Our target is an outer membrane protein, or possibly one domain of it. The site we are looking at lies mostly on beta strands, with a few loop residues, and mixes hydrophobic, aromatic and charged side chains.

Here is the target: MSIRNVICVMVANNNFGFVEGAEYKMDLKTRCIIKGEEEWRAVVEDRGNIYIYSSDTMKTIAVFEFK

And here is the starting binder, a nanobody: QVQLVESGGGSVQAGGSLRLSCAASGNISSILLIGWFRQAPGKEREGVAALFIRSGITYYADSVKGRFTVSLDNAKNTVYLQMNSLKPEDTALYYCAARRRYRRGGRSSSGEPDYWGQGTQVTVSA

Computed backbone of the complex, before any changes:
Amino acid sequence: MSIRNVICVMVANNNFGFVEGAEYKMDLKTRCIIKGEEEWRAVVEDRGNIYIYSSDTMKTIAVFEFK
Amino acid sequence: QVQLVESGGGSVQAGGSLRLSCAASGNISSILLIGWFRQAPGKEREGVAALFIRSGITYYADSVKGRFTVSLDNAKNTVYLQMNSLKPEDTALYYCAARRRYRRGGRSSSGEPDYWGQGTQVTVSA
């Protein structure tokens, strides 16, 4: 129940291996998108868009939507 | 669309504090986040902090964690950067910048901010 499917709808930084159109799992308890063995902290906004954001650059890495 | 106006810059001695303001106007509802960036002479512009407008979630560069705080005044559509324990290496031109919310069919794919202010100078003397 805490794991939801999300679809990557936009990749702004290709260096991290997210693929536009691909499905990922999101752990709603930890607010992380799971990519292989990695957990990526994400921000969920009101309309269900989900953002992975870089504190190193202060730029968006990728955007997701709930399936 | 969106206009951003920075204010609050100035000169202070090391250890001092300043509060920068970023007043946003125009199509505010389209704004996902407001970020602060800085550029020192001869250096690349670097990200400092960001605040997601609706969720309130914040991000900080490692170099400013514990010293800088970003906050939002919804009534004034203004984001603040409170800068404490300032060091000479914090001297830079500080910009606020805004990123729009994702929209299906939108054409921005770079991750870069969509709107920039003109900047406000912060000078920290030893």

Each chain is numbered sequentially, without an antibody scheme. Every structure and binding effect you will meet is computed, and none has been measured in a laboratory. Each round changes the running best, initially this starting design.

We begin with S55F in CDR2, where the binder's serine just grazes target V43, V44 and E45. Computed binding goes down sharply. The model cannot place the nanobody with confidence, so we can only infer that the ring is too bulky for this spot.

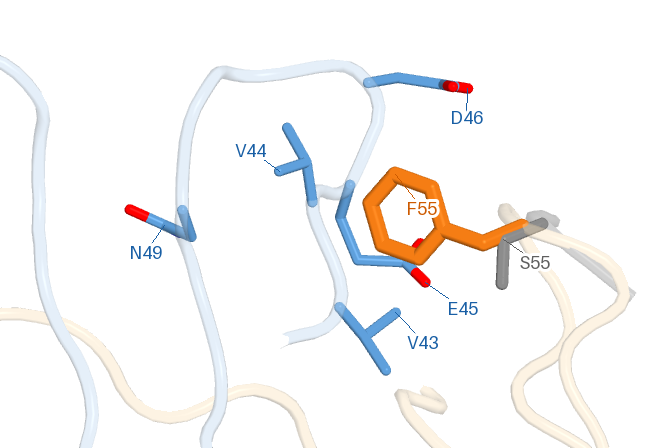
S55F, laid onto the earlier pose near target V43, V44 and E45, with the old side chain gray, the new one orange and target residues blue. Throughout, dashed lines are the polar contacts of just the one model drawn; the text counts only contacts that most of the models share.

Round two is Y102R+G111M, in CDR3. Y102 rests against target V9, M10, Y51 and V63 and makes a backbone hydrogen bond to Y51, while G111 skims target A12, K59 and T60. This variant is far less likely to bind, by the model. No reliable pose emerges. Replacing a ring with a charge on a hydrophobic patch is a plausible cause, though the methionine may contribute.

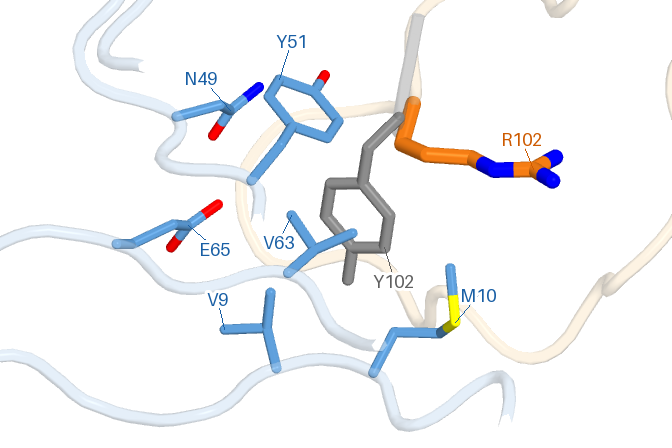
Y102R, laid onto the earlier pose beside target V9, M10, Y51 and V63.

Next comes L32N in CDR1, where the leucine lies against target E45 and Y51. The result is a much poorer predicted binder, again without a trustworthy pose. Asparagine is similar in size but polar, which suggests that the target's tyrosine ring and glutamate stem need a nonpolar cover.

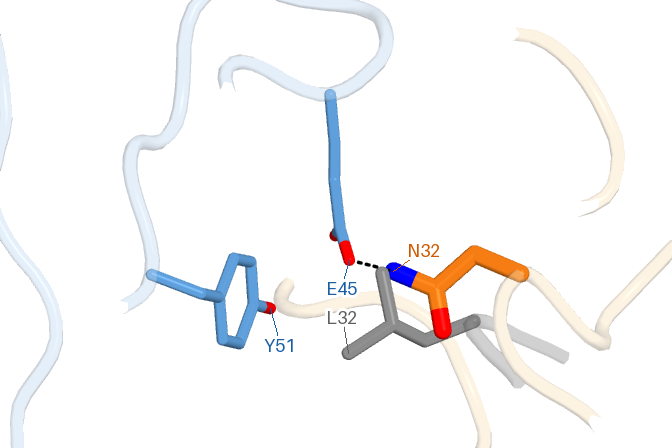
L32N beside target E45 and Y51.

Round four tries G111Y alone, at the glycine that skims target A12, K59 and T60. We expect a weaker binder. Yet the tyrosine meets target A12 and N13 and hydrogen-bonds to the A12 backbone, and other binder residues gain contacts with target E45 and D46. These gains do not explain the loss; perhaps the loop needs glycine's flexibility.

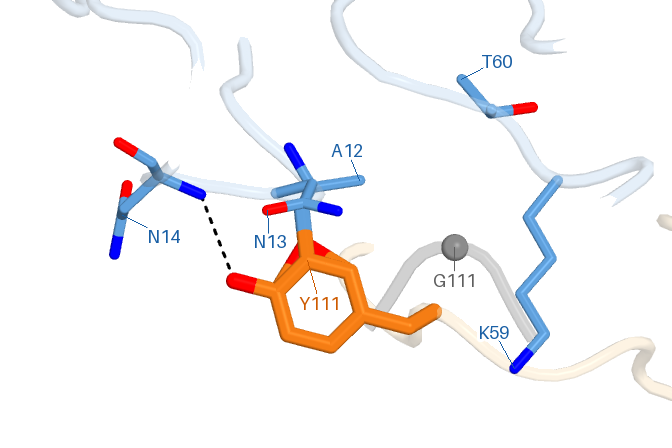
G111Y among target A12, N13, K59 and T60.

Now take I53L+G106D, in CDR2 and CDR3. Neither original residue holds a steady contact with the target. Computed binding goes up, and both changes enter the running best. The new side chains make no steady contact either, but binder F52 now reaches target E45, binder S108 hydrogen-bonds to target E20, and binder G111 pairs backbone to backbone with target T60. The effect seems indirect, possibly through loop shape, and we cannot credit either change alone.

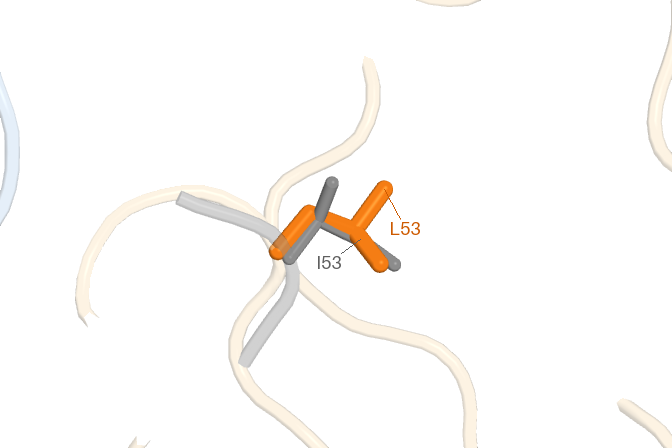
I53L, with no target residue near enough to draw.

Round six is L33K+S55K+R99Y. In the running best, L33 sits against target Y53, S55 hydrogen-bonds to target E45, and R99 brushes target M10 and T60. By the model, this design is much less likely to bind. With no dependable pose, the cause stays open, although a lysine replacing a hydrophobic contact is one suspect.

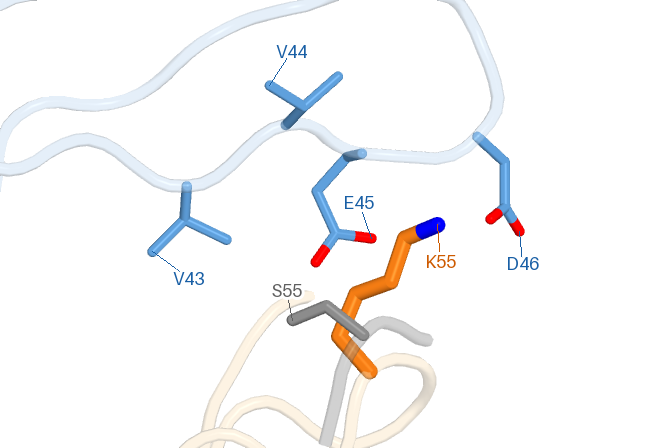
S55K near target V43, V44, E45 and D46.

With R54S+G111S, we change an arginine that forms a salt bridge with target D46 and the glycine bonded to the target's T60 backbone. The pair makes a poorer predicted binder. Both interactions disappear: S54 only grazes target E45, and S111 lies against target A12 and K59. Either change could be responsible.

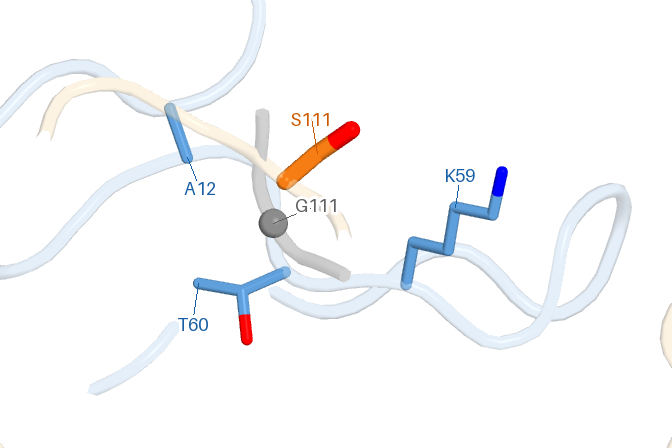
G111S beside target A12, K59 and T60.

Round eight reverses a charge with R99E, where the CDR3 arginine only brushes target M10 and T60. This is expected to be a stronger binder, and it becomes the running best. The glutamate hydrogen-bonds to target T60, apparently a better use of the position than a long, loosely engaged arginine. The gain comes even though binder S108 and G111 lose the hydrogen bonds they acquired earlier.

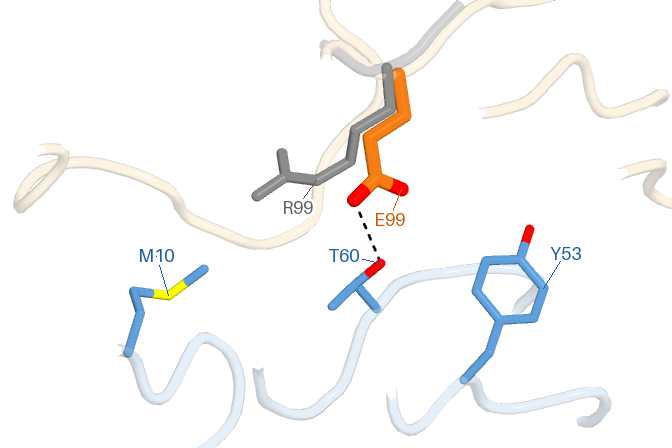
R99E with target M10, Y53 and T60.

From there we try E99I+D106G. E99 has its bond to target T60, and D106 now lightly touches target M10. Computed binding goes down. The isoleucine only skims target Y53, M58, K59 and T60, and the glycine has no steady partner. The lost hydrogen bond is the simplest reading, though removing the aspartate may matter too.

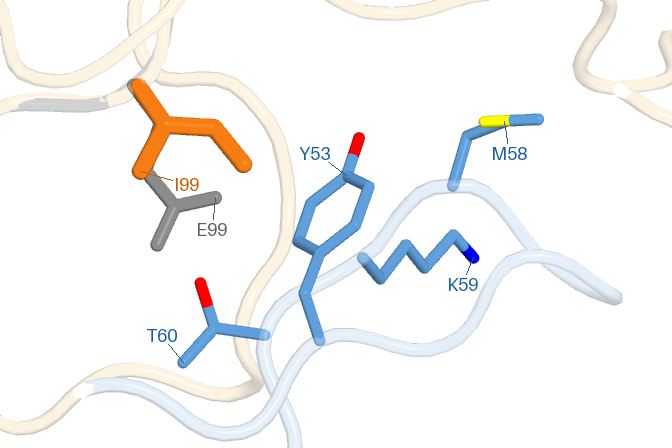
E99I among target Y53, M58, K59 and T60.

Round ten combines L33V+Y102F+S110V. L33 contacts target Y53, Y102 covers target V9, M10, Y51 and V63, and S110 just reaches target A12. We get a better predicted binder, and all three changes carry forward. V33 and F102 keep the old contacts, including the backbone bond to target Y51, so the tyrosine hydroxyl looks dispensable. Binder V110 and R107 now settle on target M10, and binder E99 adds a bond to the target's T60 backbone, while binder F52 leaves target Y51. Better burial of the methionine may explain the gain, but no change is isolated.

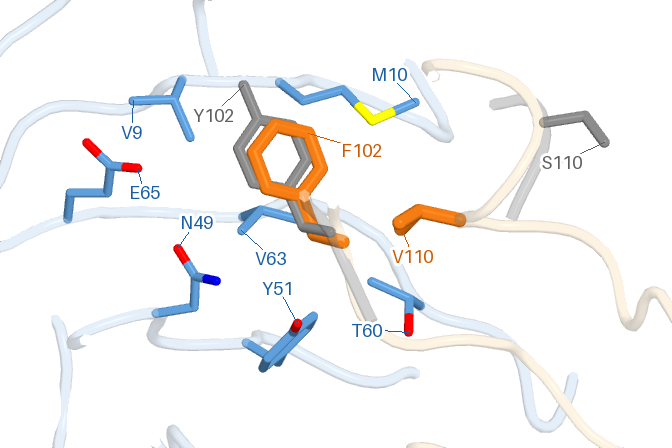
Y102F+S110V with target V9, M10, Y51, T60 and V63.

Back in CDR2, I57D replaces an isoleucine that leans on target V43. Computed binding stays about level, and the running best stands. The aspartate still touches V43 and adds a salt bridge to target R31. That bridge may merely repay the cost of taking a charge partly out of water.

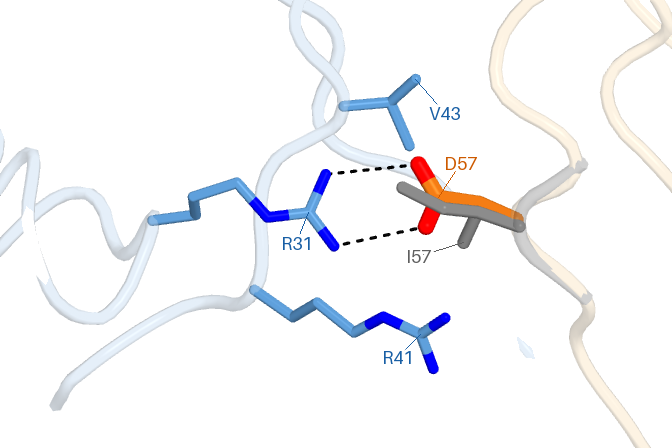
I57D near target R31, R41 and V43.

Round twelve is L32M+S55D+E112D. L32 covers target E45 and Y51, binder S55 hydrogen-bonds to that same E45, and E112 lies along target K59 in a salt bridge. The variant is less likely to bind, by the model. Methionine keeps the leucine's partners, but D55 loses the hydrogen bond and only grazes target R31 and V44. The shorter D112 keeps the bridge without the packing. Either loss could contribute.

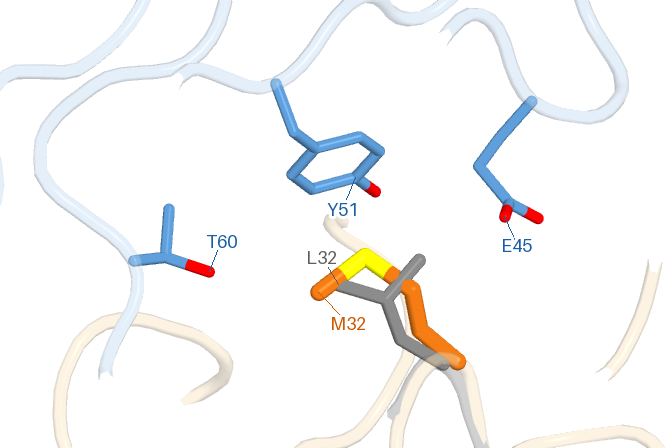
L32M with target E45, Y51 and T60.

What about F52E+I57F? F52 spans target V43 and Y53, and I57 shares V43. Here computed binding goes down a long way. E52 still touches V43 and forms a salt bridge with target R41, which F57 also leans on. Binder Y59 trades its packing against target R41 and V43 for a hydrogen bond to R41. The new polar contacts probably cannot make up for the disrupted hydrophobic cluster.

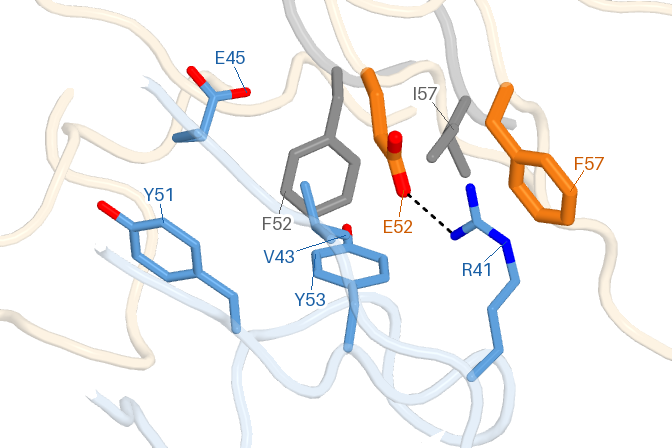
F52E+I57F among target R41, V43, Y51 and Y53.

Round fourteen brings F52G+T58G+R101I. F52 lies on target V43 and Y53, T58 makes a backbone hydrogen bond to target R41, and R101 pairs with target E45. This is expected to be a far weaker binder. Neither glycine holds a contact, and I101 only brushes target Y51. Binder I57 and Y59 both leave target V43, although binder S55 picks it up and binder R54 bridges to target E45. Losing the ring at 52 again coincides with a large drop, but two glycines might also loosen CDR2.

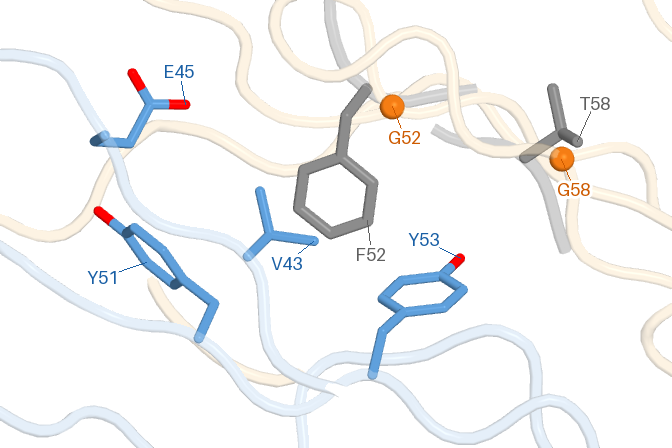
F52G+T58G near target V43, E45, Y51 and Y53.

Then we have R54S+R101P+V110L. The arginines form salt bridges with target D46 and E45 respectively, and V110 rests on target M10. By the model, this design is about as likely to bind, so we keep the running best. S54 hydrogen-bonds to D46, L110 stays on M10, and P101 grazes target Y51, which binder F52 regains. Both bridges therefore seem replaceable here, hinting that G111S mattered in round seven.

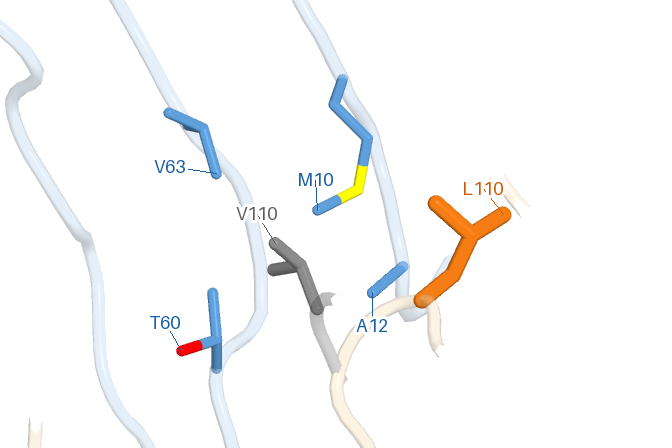
V110L with target M10, A12, T60 and V63.

Round sixteen is L32D+P113V. The leucine covers target E45 and Y51, and the proline sits against target K59. Out comes a far poorer predicted binder. D32 keeps both partners and hydrogen-bonds to Y51, but puts a negative charge beside target E45 and D46. V113 has no steady contact, binder R101 loses its salt bridge, and binder F102 and E112 lose some packing. Repulsion is a likely contributor, along with the loss of nonpolar cover suggested by L32N.

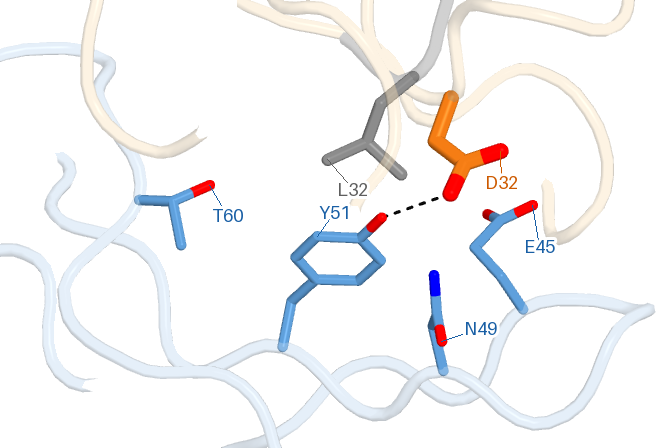
L32D beside target E45, N49 and Y51.

Consider I57V, which trims the isoleucine lying on target V43. Computed binding hardly moves, and the change is not kept. Valine holds the same contact, while binder F52 gains target E45 and Y51. As with aspartate, the position appears tolerant when V43 stays covered.

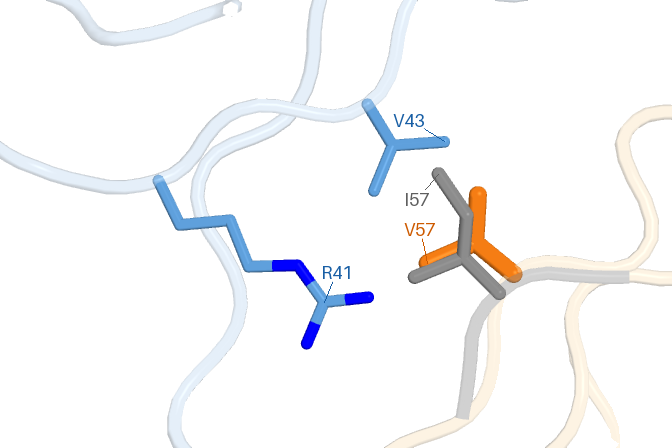
I57V near target R41 and V43.

So the best design overall comes from round ten. It carries L33V+I53L+R99E+Y102F+G106D+S110V, has a confidently modelled interface, and is a far better predicted binder than the start.

Its sequence is: QVQLVESGGGSVQAGGSLRLSCAASGNISSILVIGWFRQAPGKEREGVAALFLRSGITYYADSVKGRFTVSLDNAKNTVYLQMNSLKPEDTALYYCAAERRFRRGDRSSVGEPDYWGQGTQVTVSA

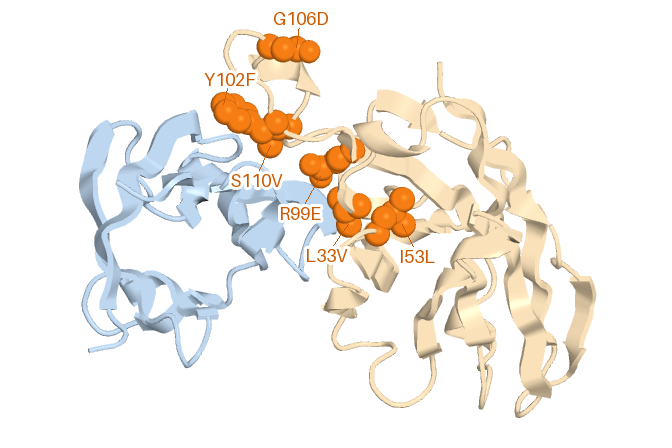
The whole final complex, with the target pale blue, the binder pale orange and side chains that differ from the start as orange spheres.

What does this target want from a binder? The predictions favor hydrophobic cover over its strands: leucine at binder position 32 against target E45 and Y51, an aromatic ring at 52 on target V43 and Y53, and another at 102 over target V9, M10, Y51 and V63. The leucine has the most direct evidence, since the rings only ever change in company. The best design also places valines at 33 and 110 on target Y53 and M10, and keeps binder Y59, never varied, spread across the site.

Around that core, the predictions favor glutamate at binder 99 to hydrogen-bond with target T60, and a small serine at binder 55 beside target E45. They also lean toward keeping binder G111, and binder E112 and P113 against target K59. Binder positions 54, 57 and 101 look more forgiving. What the predictions disfavor is polarity or charge in place of the hydrophobic core, especially an acid near target E45 and D46, and bulk at binder 55 or 111, even where it adds contacts.